A binder for this site on a type II toxin-antitoxin system RelE/ParE family toxin from the PVC group faces mixed chemistry. A helical face sets greasy side chains among lysines, an aspartate and a glutamine, with histidines on the neighbouring loop and strand. Covering the nonpolar surface means also accommodating polar groups that would otherwise be satisfied by water.

Target sequence: MGLTFVRENANNTNARSVMAAVKVVMYKEDDESVPLLEWLDDVQPRKAIAKCIVLVDLLKQFGPDLHRPHADFLRDGIHELRTHYMSVQYRMLYFFHKQTAVITHGLIKPGKQVLPKEIDLAVQRKKKFEIAPKKHTHEE

Starting nanobody (VHH): EVQLVESGGGQVETGGSLRLSCQASGSGFDDYFLAWFRQRPGKEREFVATIEPDEGITTYGSSVKGRFTISRDNAKSTVYLQMNSLKPEDTAVYYCYAVKVGGSSWGQGTQVTVSS

Backbone model:
């Protein structure tokens, strides 16, 4: 999307920004499991899954510039992607590492706030990722 | 894969109205989340509005809520953005965006210019 996109738009006089897109990956555990994929397999409504996938695509397009209503900052470098379906509030927690957004896991928000333990889990995964990024990356 | 072509942009005076259209070609239009984004001069691309498949639930950016309306016509494979009470700060290139499981697509954009 980056440089190729800019060239095409420059030729057509309606250029778009080259700095919009980031790489998005999923956190992978030591046992090779991918918490986000396991969580998505358990999300029952297909439309809720589709809305979560839309959020991942928006994160790819906007990176750090993605804001409310789709994303917000929590703490300790952890951000949330935000959606709802049928009064159920879905969140996917993520952090940035260089030019990559890393989604640590998904959750259903039970009340007014994302529980502190979910944020702590994301922080723990961020620390593990920062020590060994390739080991903890799922792309394929 | 869906291809998107925007139309309806142009110049309008402050307080005026414009209606943008985005015609999709390809399969599966009914399944897409559809959105409008814009890029104002010197700014990053920003969210304007989205409309969901099936239920038609709409969401708006705070700067346009109450003035802009997104709608879709699945029979015509078209998404619209009705823009009322236009302000100079609405001057931007407006982009149509479609996304579903398996892929996303952007239109080429259409220029809207709101004069003082």
């Amino acid at each position: 999307m980056g440089l190729t996109f800019v060239r095409e738009n420059a030729n057509n006089t309606n250029a778009r920004s080259v700095m919009a897109a980031v790489k998005v990956v999923m956190y992978k555990e030591d046992d090779e499991s991918v918490p986000l994929l396991e969580w998505l397999d358990d999300v029952q409504p297909r439309k809720a899954i589709a809305k979560c996938i839309v959020l991942v695509d928006l994160l790819k397009q906007f990176g750090p510039d993605l804001h409310r209503p789709h994303a917000d900052f929590l703490r300790d470098g952890i951000h949330e992607l935000r959606t709802h379906y049928m009064s159920v509030q879905y969140r996917m927690l993520y952090f940035f590492h260089k030019q990559t957004a890393v989604i640590t896991h998904g959750l259903i928000k039970p009340g007014k706030q994302v529980l502190p333990k979910e944020i702590d889990l994301a922080v723990q995964r961020k620390k593990k990722f920062e020590i060994a990024p390739k080991k903890h990356t799922h792309e394929e | 894969e869906v291809q998107l072509v925007e139309s309806g942009g142009g110049q309008v005076e402050t307080g005026g109205s414009l209606r943008l259209s985005c015609q999709a070609s390809g399969s599966g239009f009914d399944d897409y989340f559809l959105a409008w984004f814009r890029q104002r001069p010197g700014k990053e691309r920003e969210f304007v509005a989205t409309i969901e498949p099936d239920e038609g639930i709409t969401t708006y950016g705070s700067s346009v809520k109450g003035r802009f309306t997104i709608s879709r016509d699945n029979a015509k494979s078209t998404v619209y953005l009705q823009m009322n009470s236009l302000k100079p700060e609405d001057t931007a290139v407006y982009y149509c965006y479609a996304v579903k499981v398996g892929g996303s697509s952007w239109g080429q954009g259409t220029q809207v210019t709101v004069s003082s």

Structures and binding changes alike come from a model's assessment of each variant, and nothing is measured. Numbering runs sequentially along each chain, with no antibody scheme. Every edit is made to the binder, and the parent is the best design so far.

## Trial 1: F33H+E52Y

F33H+E52Y changes CDR1 and CDR2 of the starting design, whose placement is too uncertain to assign contacts to either old residue. Against this parent, the variant's predicted binding is judged worse. It has no reliable placement either, so contacts cannot explain the drop. The parent stays.

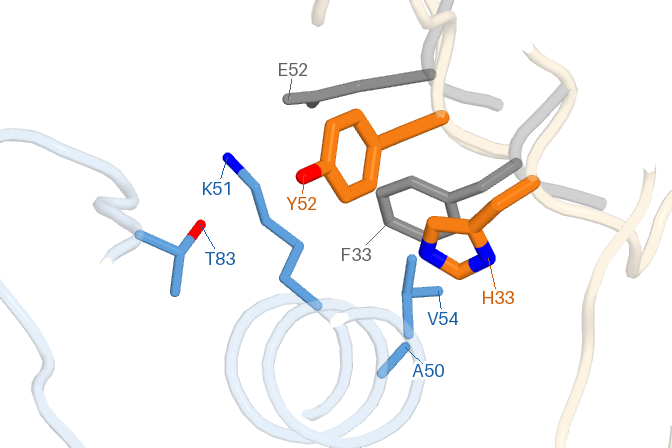
F33H+E52Y near target A50, K51, V54 and T83, with old side chains gray, new ones orange and target residues blue. Here and below, any dashes link polar atoms that lie close in one sampled model; the text counts only contacts that most of the models share.

## Trial 2: F33T+V99N

F33T+V99N replaces nonpolar residues in CDR1 and CDR3, neither with known partners, by small polar ones. The pair compromises predicted affinity and is dropped. The binding mode remains unresolved, so lost hydrophobic surface is only a guess at the cause.

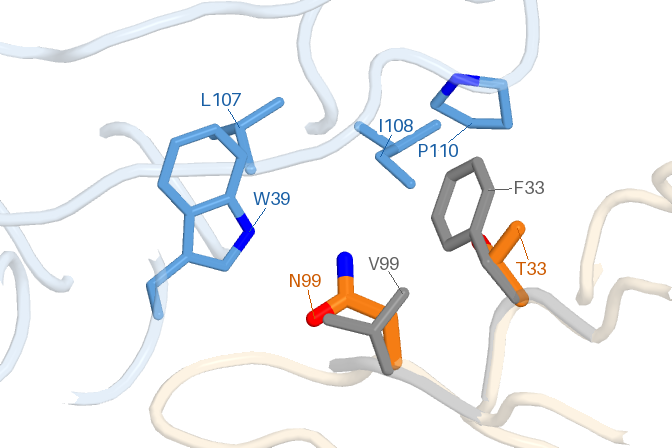
F33T+V99N with target W39, L107, I108 and P110, the old binder overlaid on the new pose.

## Trial 3: Y97K+V99I

Y97K+V99I trades a ring for a positive charge and enlarges a valine, at CDR3 positions whose contacts are still unknown. The mutant is expected to bind less avidly than the parent and is set aside. Again no dependable complex emerges to suggest why.

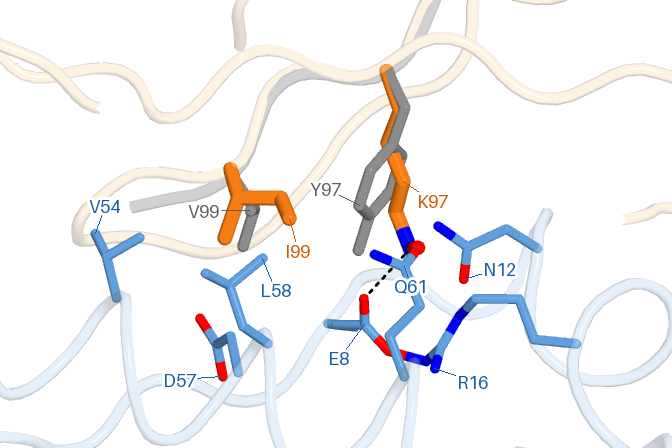
Y97K+V99I with target residues including V54, D57, L58 and Q61, the old binder overlaid on the new pose.

## Trial 4: F33Y+K100N

F33Y+K100N adds a hydroxyl to the CDR1 ring and removes a CDR3 charge, with neither old residue reliably placed. The predicted affinity exceeds the parent's, and the variant becomes the new parent.

A credible pose now appears. Binder Y33 lies against target K51 and V54, while N100 has no lasting partner. Tyrosine plausibly suits this partly polar patch, and removing a lysine may ease the approach to the target's own lysines. Neither edit can be credited separately.

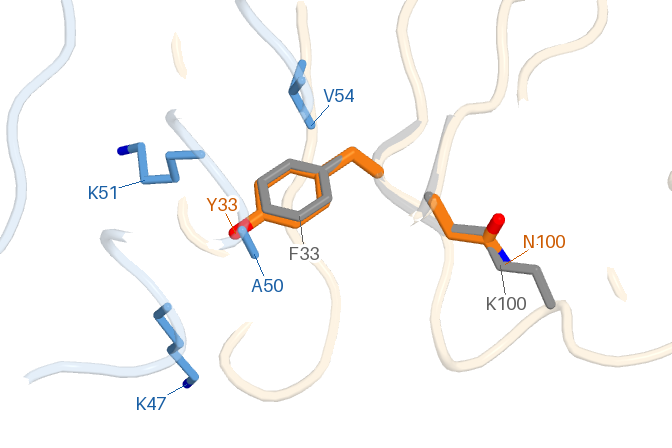
F33Y+K100N with target K47, A50, K51 and V54, the old binder overlaid on the new pose.

## Trial 5: Y97W+V101L

Y97W+V101L enlarges two CDR3 residues. Binder Y97 hydrogen-bonds to target D57 and rests on L58, and binder V101 meets target I53. With these edits, the modelled interaction is undermined, and the parent is kept. The pose becomes uncertain. Tryptophan lacks the hydroxyl that could serve D57, and either larger side chain may crowd the helix.

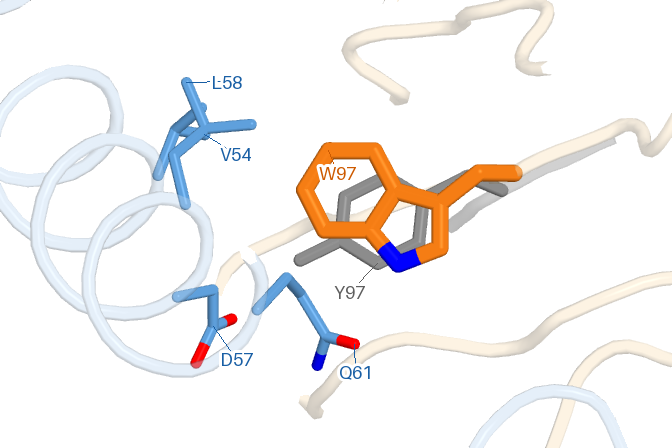
Y97W beside target V54, D57, L58 and Q61.

## Trial 6: Y33T+E52Q

Y33T+E52Q alters the ring that covers target K51 and V54 and the CDR2 glutamate that lies against K51 in a salt bridge. In this variant, interaction is predicted to be strongly disfavoured, so it is discarded. No trustworthy pose survives. Threonine is short and glutamine is neutral, so the pair probably strips both packing and charge pairing from the same lysine.

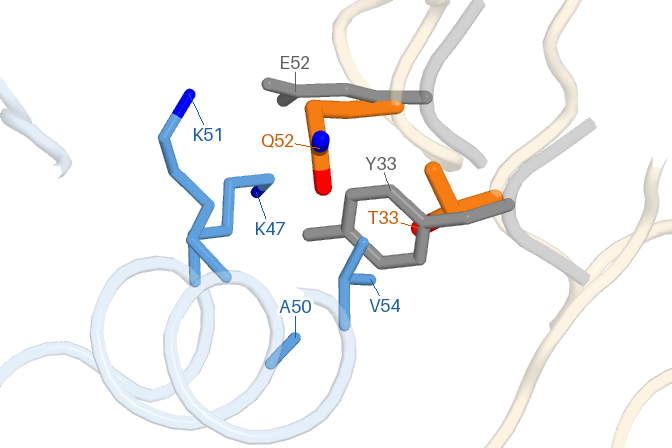
Y33T+E52Q beside target K47, A50, K51 and V54.

## Trial 7: V99R

V99R puts a long, positive side chain in place of the CDR3 valine touching target V54 and D57. Its computed binding is judged worse than the parent's, and the valine stays. The model can no longer place the binder with confidence. Although arginine could in principle pair with D57, there may be too little room for it.

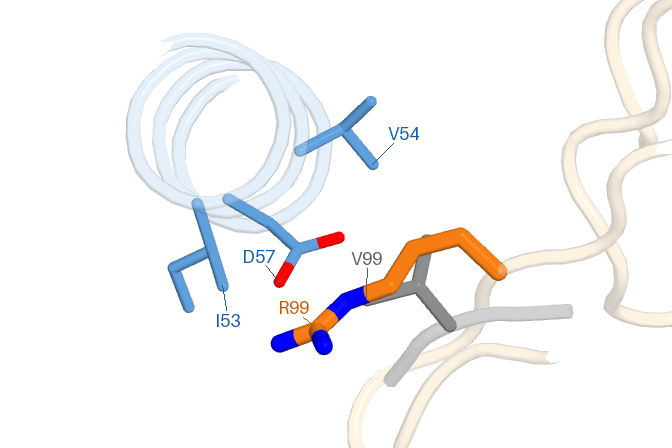
V99R beside target I53, V54 and D57.

## Trial 8: V99G

V99G removes the side chain that meets target V54 and D57. The mutation greatly boosts predicted affinity and is carried forward.

G99 only grazes V54, but the binder shifts: its Y97 gains contact with target V54, and its framework W106 with target Q61. The valine seems to have acted as a spacer, holding these rings back. A residue can touch the target and still obstruct a better fit.

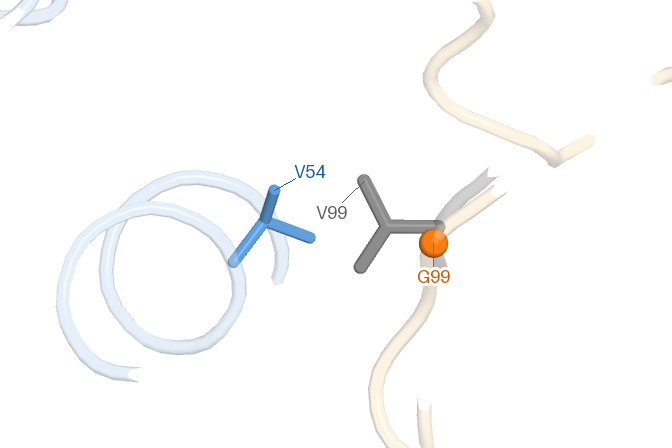
V99G with target V54, the old binder overlaid on the new pose.

## Trial 9: D54S+E55P

D54S+E55P removes two CDR2 acids. Binder D54 leans on target K47, while E55 has no consistent partner. The mutant is expected to bind far less avidly than the parent and goes no further.

The pose moves, with S54 only brushing K47 and P55 making no lasting contact. Losing negative charge near the target's lysines is a likely cost, though proline may also distort the loop.

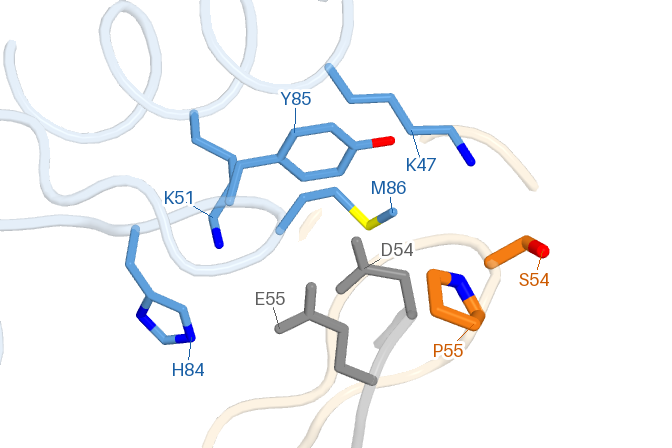
D54S+E55P beside target K47, K51, H84, Y85 and M86.

## Trial 10: G28S+G102H

G28S+G102H gives side chains to glycines in CDR1 and CDR3, neither in regular contact with the target. The resulting affinity is predicted to exceed the parent's, and both edits are kept. Neither new residue engages the target, so contacts do not explain the gain. Reduced loop flexibility is one possibility.

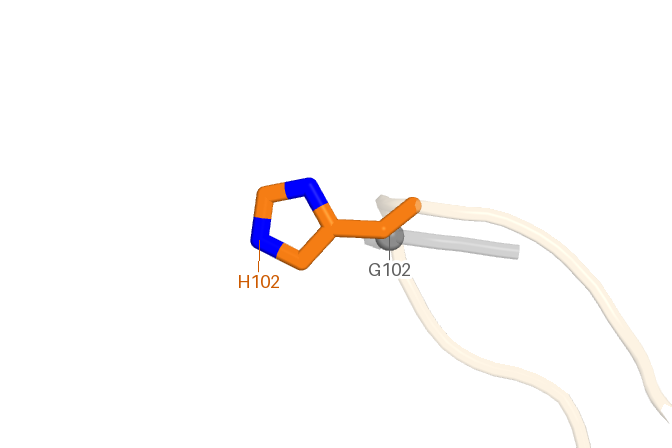
G102H, the old binder overlaid on the new pose, with no target residue close enough to draw.

## Trial 11: L34I+P53M

L34I+P53M changes CDR1 and CDR2 residues that have no stable target contact. With this pair, the modelled interaction is reinforced, and the variant becomes the parent.

I34 and M53 also stay clear of the target, but the pose shifts, and binder E55 now lies against target M86 and hydrogen-bonds to its backbone. Replacing the proline may free CDR2 to reach there, although I34 could contribute too.

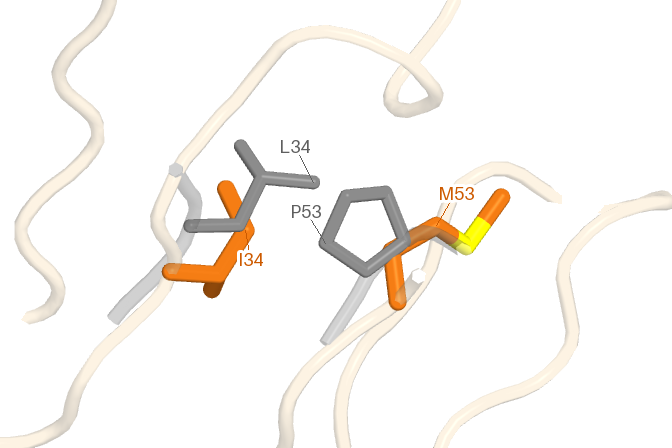
L34I+P53M, with no target residue close enough to draw.

## Trial 12: D54T+G99H

D54T+G99H changes the binder aspartate that now contacts target K47 and Y85 and forms a salt bridge with K51, along with the glycine skimming target V54. Predicted interaction is heavily disfavoured, and the parent stands. The complex is no longer well defined. Threonine cannot keep the salt bridge, and histidine returns bulk to position 99; either could be responsible.

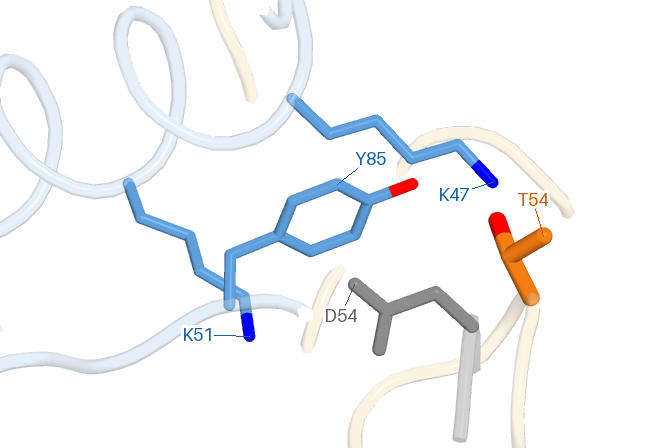
D54T with target K47, K51 and Y85, the variant overlaid on the earlier design's pose.

## Trial 13: E52K+E55K

E52K+E55K reverses two CDR2 charges. Binder E52 pairs with target K51, and E55 holds target M86 through packing and a backbone hydrogen bond. Compared with the parent, the variant's modelled binding is judged far worse, and it is not kept.

K52 now sits near the like charge of K51, K55 lets go of the target, and binder D54 loses target K47. Binder W106 picks up packing with target Q61, but this apparently cannot offset the repulsion and lost contacts.

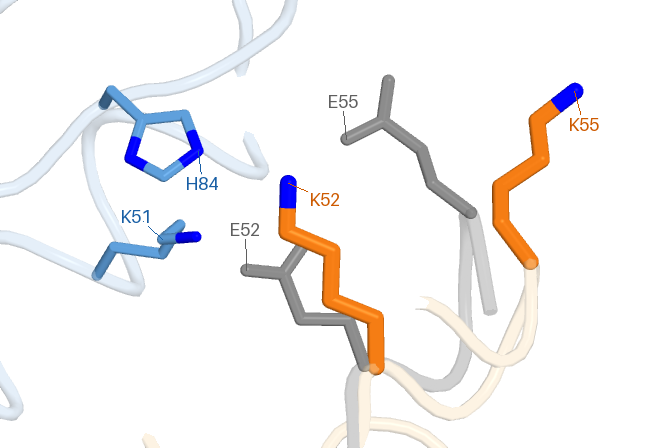
E52K+E55K with target K51 and H84, the old binder overlaid on the new pose.

## Trial 14: G99V+N100S

G99V+N100S edits adjacent CDR3 residues: G99 lightly touches target V54, and N100 lightly touches target I53 and V54. The pair severely compromises predicted affinity and is dropped.

V99 regains V54 and D57, S100 has no steady partner, and the pose shifts. This fits the idea from trial 8 that valine props the surfaces apart, though the serine may share the cost.

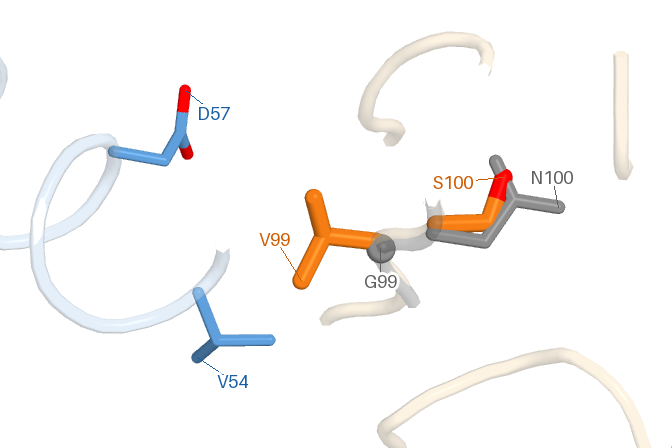
G99V+N100S with target V54 and D57, the old binder overlaid on the new pose.

## Trial 15: S104D+S105A

S104D+S105A changes two CDR3 serines. S104 hydrogen-bonds to target D57 and Q61, while S105 has no regular contact. The mutant should, by prediction, bind less avidly than the parent, which is retained.

D104 keeps the bond to Q61 but brings its charge close to D57. The binder shifts, losing the hydrogen bonds from its E55 to target M86 and its Y97 to target D57, as well as W106's contact with target M19. Repulsion between the aspartates is the likeliest trigger.

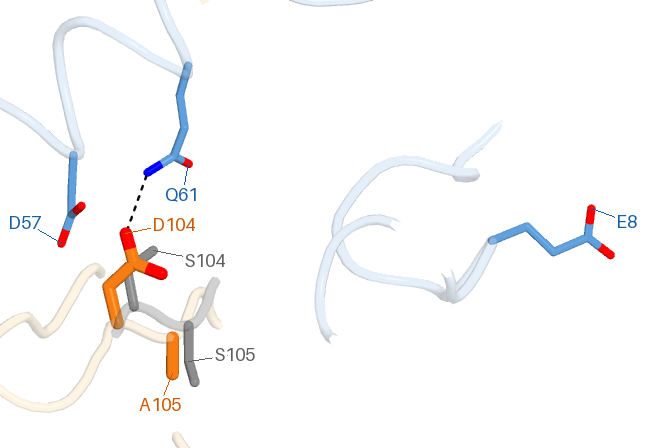
S104D+S105A beside target E8, D57 and Q61.

## Trial 16: Y33L+I57D

Y33L+I57D replaces the CDR1 tyrosine, which covers target V54 and hydrogen-bonds to H70, and a CDR2 isoleucine that grazes target H84. The computed affinity trails the parent's by a wide margin, and neither edit is kept.

The pose changes. L33 still meets V54 but cannot bond to H70, and the binder's new D57 only grazes H84. The lost bond and ring offer the clearer explanation, but the added acid is not tested alone.

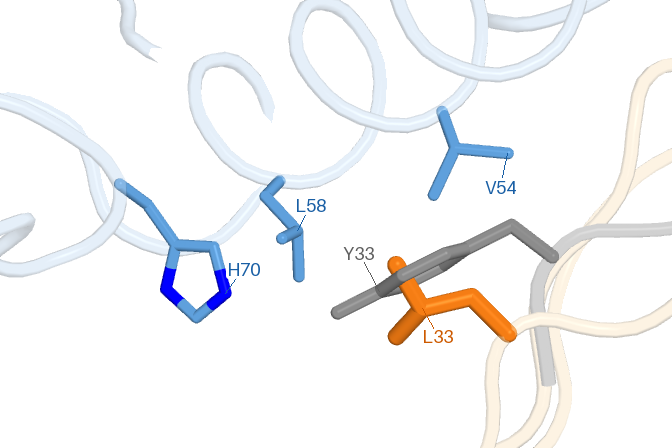
Y33L beside target V54, L58 and H70.

## What this target wants

The best design is the one from trial 11, carrying G28S+F33Y+L34I+P53M+V99G+K100N+G102H. It is predicted to bind far better than the start, with a confidently modelled interface.

Final sequence: EVQLVESGGGQVETGGSLRLSCQASGSSFDDYYIAWFRQRPGKEREFVATIEMDEGITTYGSSVKGRFTISRDNAKSTVYLQMNSLKPEDTAVYYCYAGNVHGSSWGQGTQVTVSS

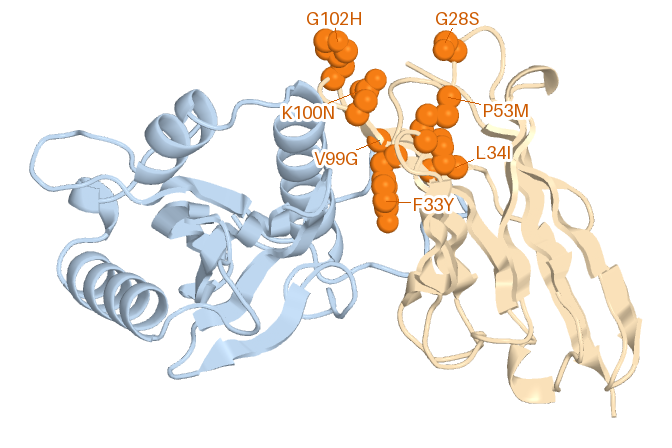
The final complex, with the target pale blue, the binder pale orange and side chains that differ from the start as orange spheres.

The predictions favour an acidic CDR2, with binder E52 and D54 pairing with target K51 and E55 reaching the backbone of M86. They favour tyrosines that both pack and hydrogen-bond: binder Y33 against target V54 and H70, and Y97 against target V54, L58 and D57. In CDR3 they prefer glycine at 99, the only gain traced to a single edit. They also support a compact V101 against target A50 and I53, and a neutral hydrogen-bonding S104 facing target D57 and Q61.

Framework residues, never varied here, complete the modelled interface. Binder F37, R45 and W106 gather on target F62, with the latter two also on M19, and binder F47 covers target P69 and H70. Binder E44 remains near the like charge of target D65, an untested mismatch.

Since most edits come in pairs, individual preferences are inferences. On that footing, the predictions argue against neutralising or reversing the CDR2 acids, giving up either tyrosine, adding bulk at binder position 99, or placing an acid at 104 beside the target's D57.